Client: The target is a bacterial DUF1844 domain-containing protein.

Target sequence: MADQDSNLPQKAPSVYDHIAMMIQQMAHVCWAKLGLQPDTITGKLEQNLEEAKVAIDVVASLVRVLEPQLDEEDRRQLQGMLRDLRLNFVQKSTEASS

Starting nanobody: EVQLVESGGGLVQPGGSLRLSCAASGRTDSIDANGWFRQAPGKGRELVASIRVRGGRTYYPDSVEGRFTISRDNAKRMVYLQMNSLRAEDTAVYYCAAPESNRWNPAYRYWGQGTQVTVSS

Predicted structure:
């Protein structure tokens, strides 16, 4: 196994860099569970609204923590995405009940 | 912004073929995927083909696998959907879609107005 580091690291990512990566990954999960994009692992289109709700709630929590650290453009984009996710969840839930 | 315009729809007999085209204009630099969706009367919108710009990986649901082929021509800013062995159940409005230039939101944001495909004897 290669040693963890034979080079001097430049700088460790902040917790906010990690949260940003978690949001990006979980956003893909949200859209896949809404059935609007193929799953990034299996490549298949499969809807699961219970898991979509969980994923969206997780994204909302992460966004709340991250947004004070972001510039105006990133904040608008994140809030816009969250609104899109919620709108699509409602639309898909309505279609499933009918 | 990105503008998408579909063309190539029409009336075709079962077993026939159509090729749909999607012209993209505007700020297309960071588009990393394209998709084709369809919506039949009284049904929700469903994905029928997607392609990633990097690697060219494609996806098709079982209902069209082996019959539909998505492709891109980056130089012409065109996306195509070749539809073969068409069936009555393929009748729908077909939409071309692309994601926005948004590092956070991978969803398809830009949509064309749609082109009607009718498969009828």
């Amino acid at each position: 196994m290669a040693d963890q580091d034979s080079n001097l690291p430049q700088k460790a990512p902040s917790v906010y860099d990690h949260i940003a990566m978690m949001i990006q990954q979980m956003a893909h999960v949200c859209w896949a569970k809404l059935g609007l994009q193929p799953d990034t692992i299996t490549g298949k289109l499969e809807q699961n609204l219970e898991e979509a709700k969980v994923a969206i709630d997780v994204v909302a929590s992460l966004v709340r923590v991250l947004e004070p650290q972001l510039d105006e453009e990133d904040r608008r984009q994140l809030q816009g995405m969250l609104r899109d996710l919620r709108l699509n969840f409602v639309q898909k839930s309505t279609e499933a009940s009918s | 912004e990105v503008q998408l315009v579909e063309s190539g729809g029409g009336l075709v007999q079962p077993g026939g073929s159509l090729r749909l085209s999607c012209a993209a204009s505007g700020r297309t630099d960071s588009i990393d995927a394209n998709g084709w969706f369809r919506q039949a009367p009284g049904k929700g919108r469903e994905l029928v083909a997607s392609i990633r710009v990097r690697g060219g990986r494609t996806y098709y649901p079982d209902s069209v696998e082996g019959r539909f082929t998505i492709s891109r021509d980056n130089a012409k800013r065109m996306v195509y959907l070749q539809m073969n062995s068409l069936r009555a159940e393929d009748t729908a409005v077909y939409y071309c879609a692309a994601p926005e230039s948004n590092r956070w939101n991978p969803a398809y944001r830009y949509w064309g107005q749609g082109t009607q495909v009718t498969v009828s004897s």

Consultant: All structures and binding outcomes here are computed predictions, and none comes from an assay.

Client: Numbering sequentially along each chain, what does Tyr59His in the binder's CDR2 do?

Consultant: It is predicted to bind far better and becomes the best design so far. Histidine keeps tyrosine's contacts with target Pro38, Gly43 and Leu45, but loses Lys44 and a hydrogen bond to the Leu45 backbone. Those losses don't explain the gain, which may reflect shifts elsewhere. The backbone of binder Arg45 now hydrogen-bonds to target Lys92 and binder Pro61 meets target Leu45, although binder Asn105 loses its hydrogen bond to target Asp84.

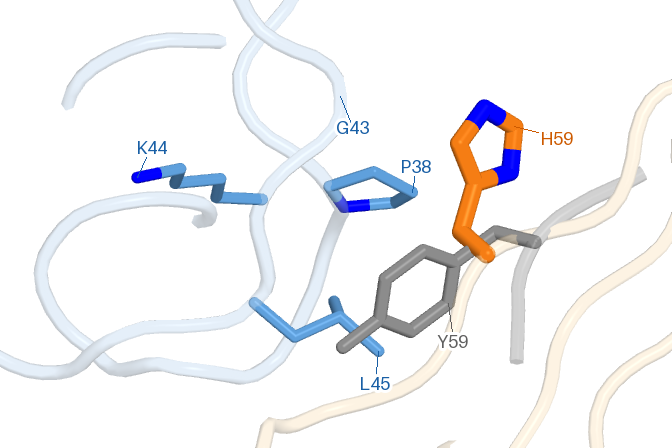
Tyr59His, with the old side chain gray, the new one orange, and target Pro38, Gly43, Lys44 and Leu45 blue. Dashes in these pictures mark polar contacts in a single prediction; the description keeps to bonds found in a majority of the models.

Client: What about Tyr108Gly in CDR3?

Consultant: It scores far below the best design so far. Tyrosine rests against target Gln37, whereas the glycine variant cannot be placed reliably on the target. Removing the ring may both cost contact and loosen the loop.

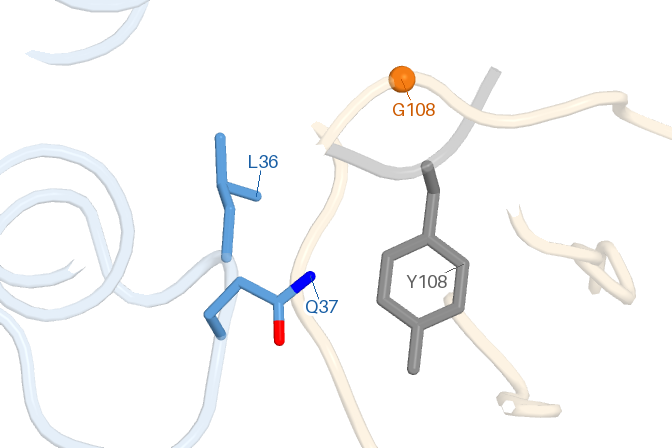
Tyr108Gly, laid onto the earlier design's pose, with target Leu36 and Gln37.

Client: And Pro106Gly, in the same loop?

Consultant: This is expected to reduce affinity greatly. Proline lies against target Ala27, His28 and Trp31, and its backbone hydrogen-bonds to Gln37. With glycine, the binding geometry is uncertain. Proline probably supplies both rigidity and a nonpolar surface suited to those aromatic neighbors.

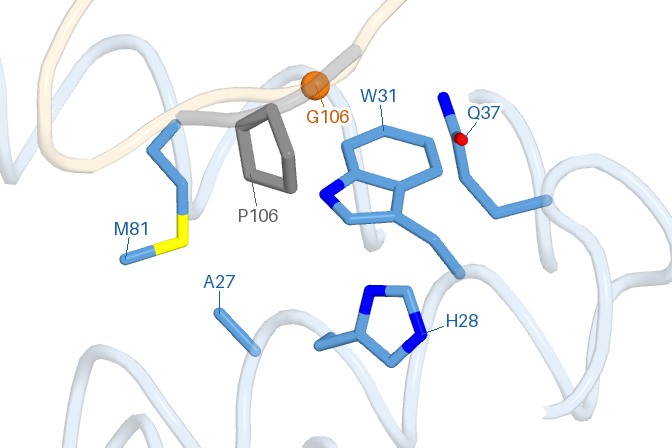
Pro106Gly with target Ala27, His28, Trp31, Gln37 and Met81.

Client: How does Pro99Ile, near the start of CDR3, fare?

Consultant: It is computed to be favorable and is carried forward with His59. Proline has no consistent target contact, and isoleucine only grazes target Gln37, while binder Leu47 and Tyr108 lose their packing against that residue. Binder Asp62 also no longer sits near the similarly charged target Glu46. The benefit may be indirect, since the new contact is too slight to explain it.

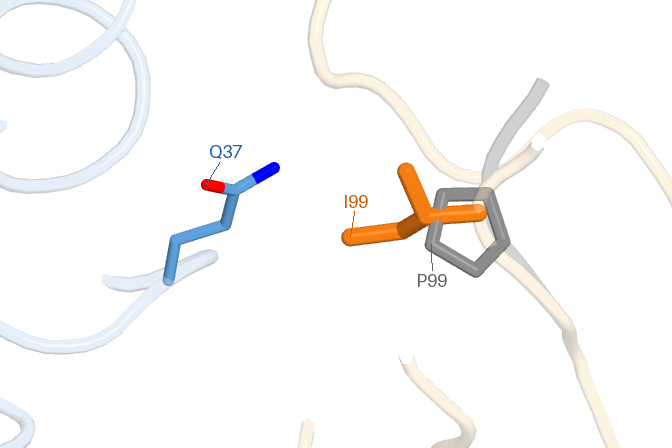
Pro99Ile with target Gln37.

Client: The next step combines His59Tyr/Trp104Gln/Pro106Gly, across CDR2 and CDR3. What happens?

Consultant: The combination is predicted to bind far worse, with no dependable model of the complex. In the best design so far, binder Trp104 nestles among target Ala20, Ile23, Gln24, Leu66, Leu70, Asp74, Gln77 and Leu78, and hydrogen-bonds to Asp74. A smaller, polar glutamine probably suits this largely hydrophobic pocket poorly. However, the step also reverses a favorable mutation and repeats an unfavorable one, so the blame cannot be assigned.

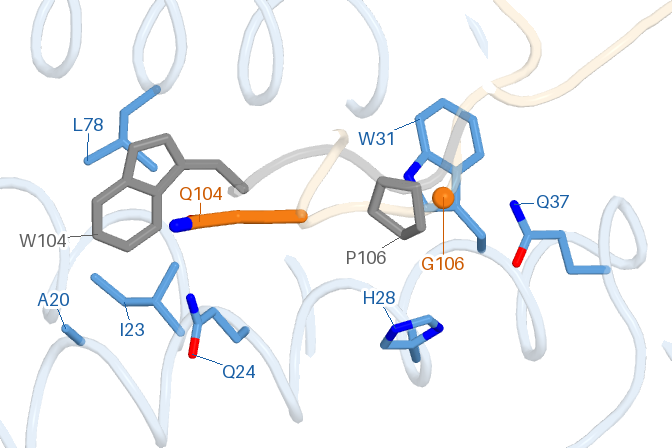
Trp104Gln/Pro106Gly, laid onto the earlier design's pose, with target residues including Ile23, His28, Trp31 and Leu78.

Client: What does Asn102Thr in CDR3 do?

Consultant: Predicted affinity is essentially unchanged, and asparagine stays. Both small polar residues merely brush target Gln77, so there seems little to gain or lose.

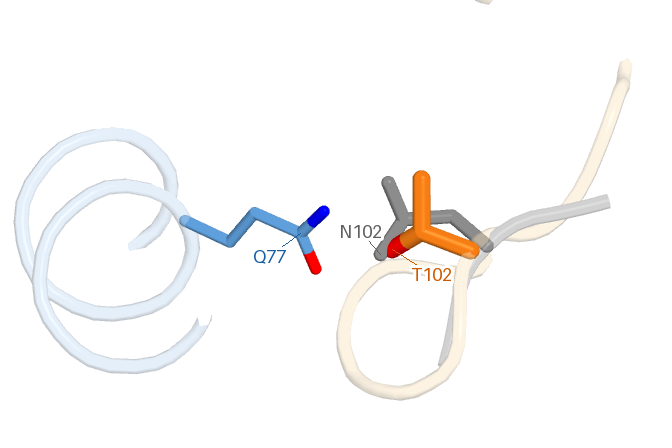
Asn102Thr with target Gln77.

Client: And Arg103Glu/Trp104Tyr/Pro106Met, all in CDR3?

Consultant: Together they are computed to be strongly unfavorable. Binder Arg103 has a salt bridge to target Asp74 and a backbone hydrogen bond to Gln24. Glutamate reverses the charge and loses both. Tyrosine retains only target Ile23 and Leu78 from tryptophan's pocket, while methionine keeps target His28 and Trp31 but loses Ala27 and the bond to Gln37. A new salt bridge from binder Arg109 to target Asp84 apparently cannot compensate.

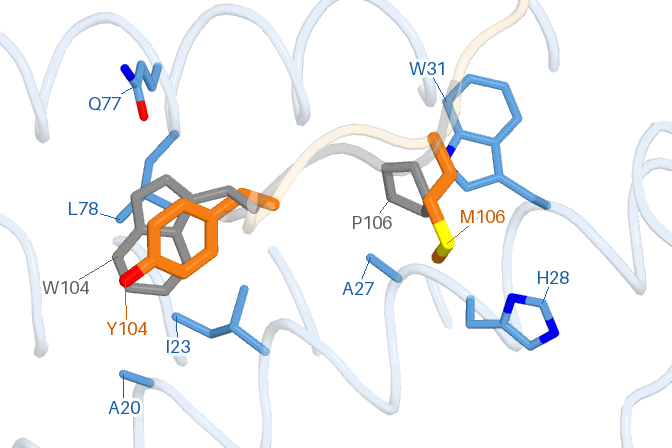
Trp104Tyr/Pro106Met with target residues including Ile23, His28, Trp31 and Leu78.

Client: What about Arg103Asn alone?

Consultant: A large drop in affinity is expected, and the variant's placement is unreliable. Asparagine is short and neutral, so it cannot reproduce arginine's salt bridge to target Asp74, which suggests that the charge pairing matters.

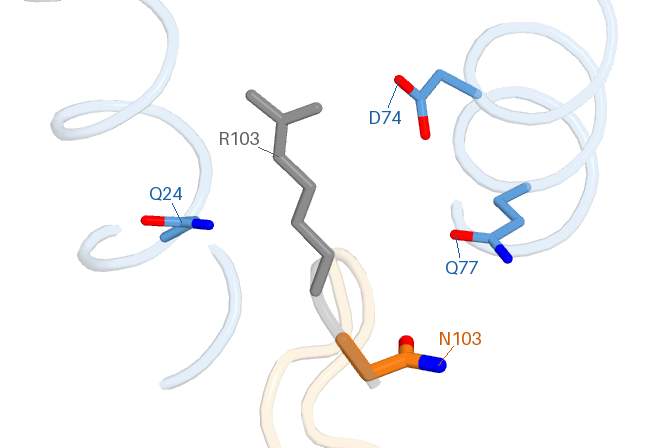
Arg103Asn with target Gln24, Asp74 and Gln77.

Client: How does His59Asp/Trp104Tyr/Asn105Phe compare?

Consultant: It scores far below the best design so far, and its contacts cannot be trusted. Beforehand, binder His59 touches target Pro38 and Gly43, Trp104 fills its pocket, and Asn105 hydrogen-bonds to target Trp31 while resting on Met81. The added charge, the smaller ring at 104 or the bulky nonpolar ring at 105 could each contribute.

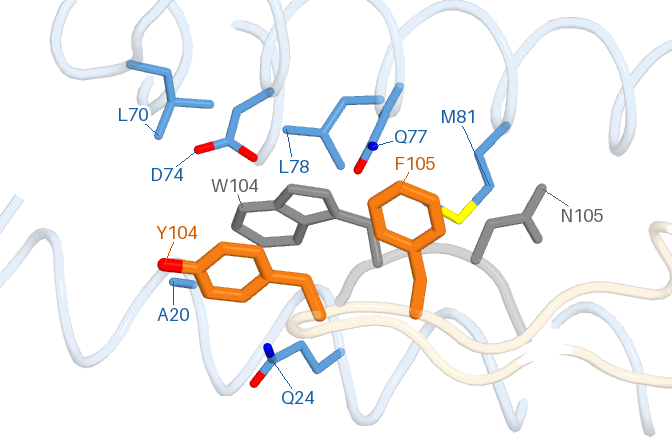
Trp104Tyr/Asn105Phe, laid onto the earlier design's pose, with target residues including Asp74, Leu78 and Met81.

Client: What does Asn105Asp do?

Consultant: It is predicted to bind much worse. Aspartate preserves the hydrogen bond to target Trp31 and the contact with Met81, but puts a negative charge near target Asp84. With the rest of the loop as it stands, repulsion is a plausible cause.

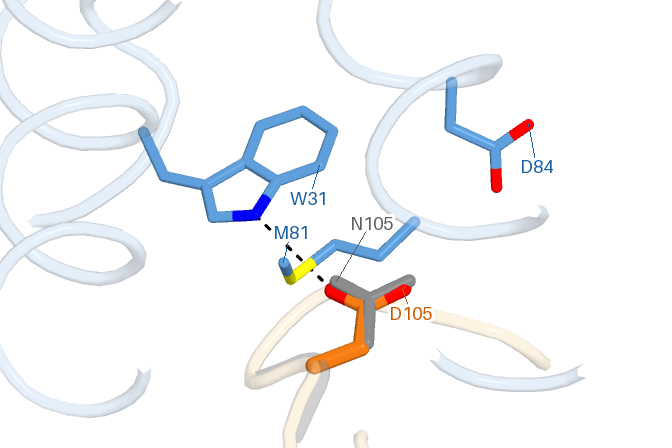
Asn105Asp with target Trp31, Met81 and Asp84.

Client: And Trp104Leu?

Consultant: That mutation is expected to reduce affinity sharply, and no clear binding arrangement emerges. Leucine is hydrophobic but lacks tryptophan's broad ring and its hydrogen-bond donor for target Asp74. Hydrophobicity alone seems insufficient for this pocket.

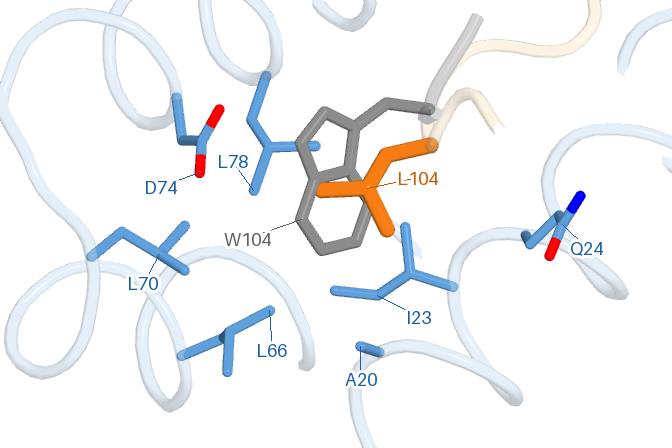
Trp104Leu with target Ala20, Ile23, Gln24, Leu66, Leu70, Asp74 and Leu78.

Client: What happens with Asn105Leu?

Consultant: It is computed to be highly unfavorable, leaving the complex poorly defined. Leucine might suit target Met81, but its side chain cannot hydrogen-bond to Trp31, so this position may need a polar group.

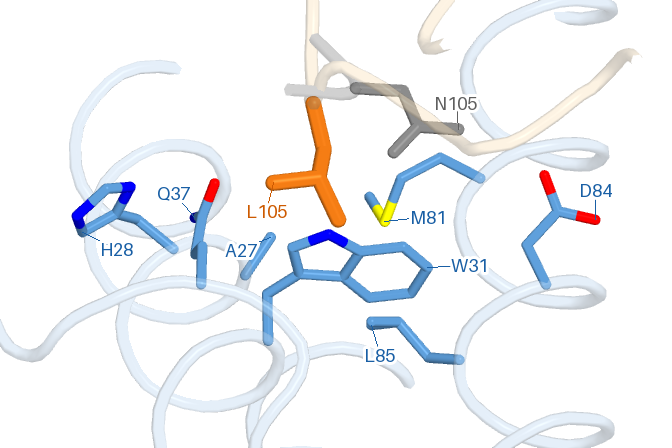
Asn105Leu with target residues including Trp31, Met81, Asp84 and Leu85.

Client: How about Asn102Tyr?

Consultant: Predicted binding is far worse, with no trustworthy placement. Asparagine's slight contact with target Gln77 doesn't explain so large a loss. Since threonine is tolerated, tyrosine's bulk may disturb the loop or its approach.

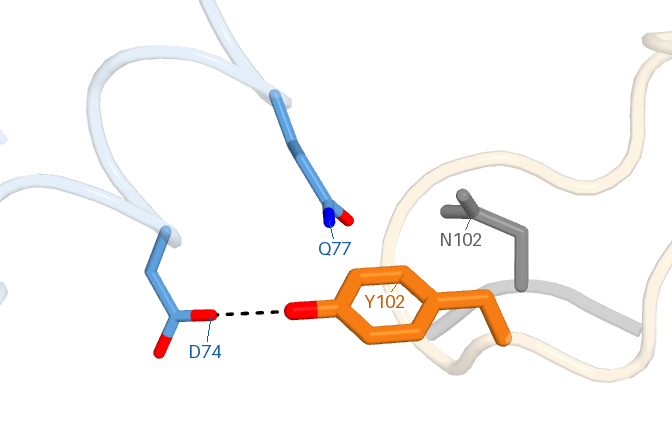
Asn102Tyr with target Asp74 and Gln77.

Client: What comes of Ile99Ser/Trp104Tyr/Asn105Val?

Consultant: This step scores far below the best design so far, and the new contacts are uncertain. Serine replaces the favorable isoleucine beside target Gln37, tyrosine offers the pocket a smaller ring, and valine has no polar side chain for target Trp31. Their effects cannot be separated.

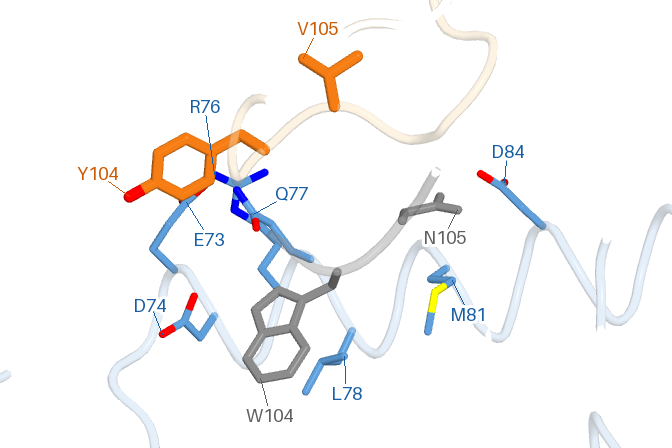
Trp104Tyr/Asn105Val, laid onto the earlier design's pose, with target residues including Asp74, Gln77, Leu78 and Met81.

Client: And Asn102Thr/Pro106Asn/Tyr108Leu?

Consultant: These mutations are expected to reduce affinity greatly, and they yield no convincing complex. They remove the proline lying against target Ala27, His28 and Trp31, and a tyrosine that by now only skims target Leu36. Asn102Thr is neutral alone, so suspicion falls on the other two.

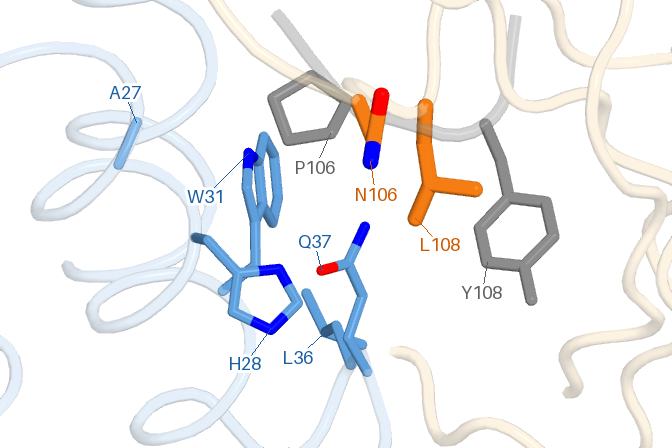
Pro106Asn/Tyr108Leu with target Ala27, His28, Trp31, Leu36 and Gln37.

Client: What about Ser101Pro/Asn105Asp/Ala107Gly in CDR3?

Consultant: The combination is predicted to bind better, and all three are kept. Neither residue at 101 has a consistent target contact. Asp105 retains the interactions with target Trp31 and Met81, though it again lies near Asp84. Alanine at 107 packs against target Trp31, whereas glycine only grazes Trp31 and Gln37. Elsewhere, binder Phe37, Lys43 and Asn102 gain packing against target Leu36, Glu95 and Gln77, respectively.

Asn105Asp alone is computed to be strongly unfavorable, so its context matters. Proline restricts the backbone and glycine frees it, which may reshape the loop enough to offset the repulsion, but no single mutation can take the credit.

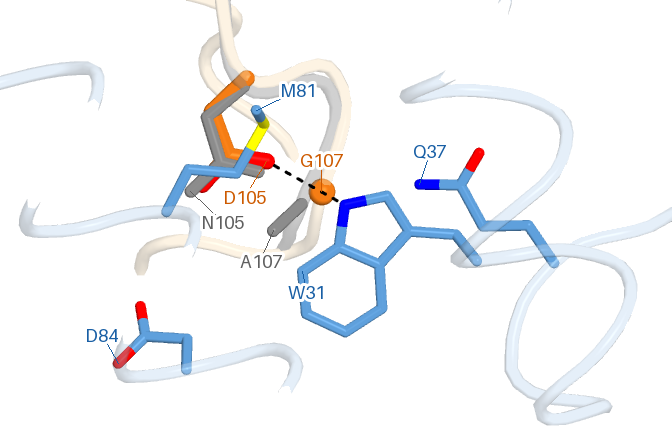
Asn105Asp/Ala107Gly with target Trp31, Gln37, Met81 and Asp84.

Client: Which design is best overall?

Consultant: The one carrying Tyr59His/Pro99Ile/Ser101Pro/Asn105Asp/Ala107Gly. It is predicted to bind far better than the starting nanobody, and its interface is modelled with confidence.

Final sequence: EVQLVESGGGLVQPGGSLRLSCAASGRTDSIDANGWFRQAPGKGRELVASIRVRGGRTHYPDSVEGRFTISRDNAKRMVYLQMNSLRAEDTAVYYCAAIEPNRWDPGYRYWGQGTQVTVSS

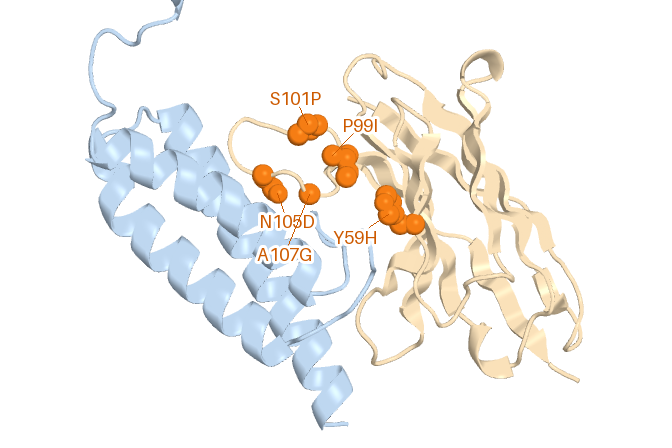
The whole final complex, with the target pale blue, the binder pale orange and the side chains that differ from the start as orange spheres.

Client: What does this target want from a binder?

Consultant: The predictions favor a CDR3 anchored on the target's helices. Binder Arg103 supplies a positive charge for target Asp74, Trp104 fills the hydrophobic pocket and hydrogen-bonds to that same aspartate, and Pro106 sets a rigid ring against target Ala27, His28 and Trp31. Binder position 105 favors a small polar partner for Trp31: asparagine, or aspartate when accompanied by Pro101 and Gly107.

Around that core, they favor histidine at 59 against target Pro38 and Gly43, isoleucine at 99, a small polar residue at 102 and tyrosine at 108, with the framework contacting target Leu36, Leu45, Lys92 and Glu95. They argue against shrinking binder Trp104, replacing Pro106, removing the positive charge at 103, adding a large ring at 102 or making 105 nonpolar.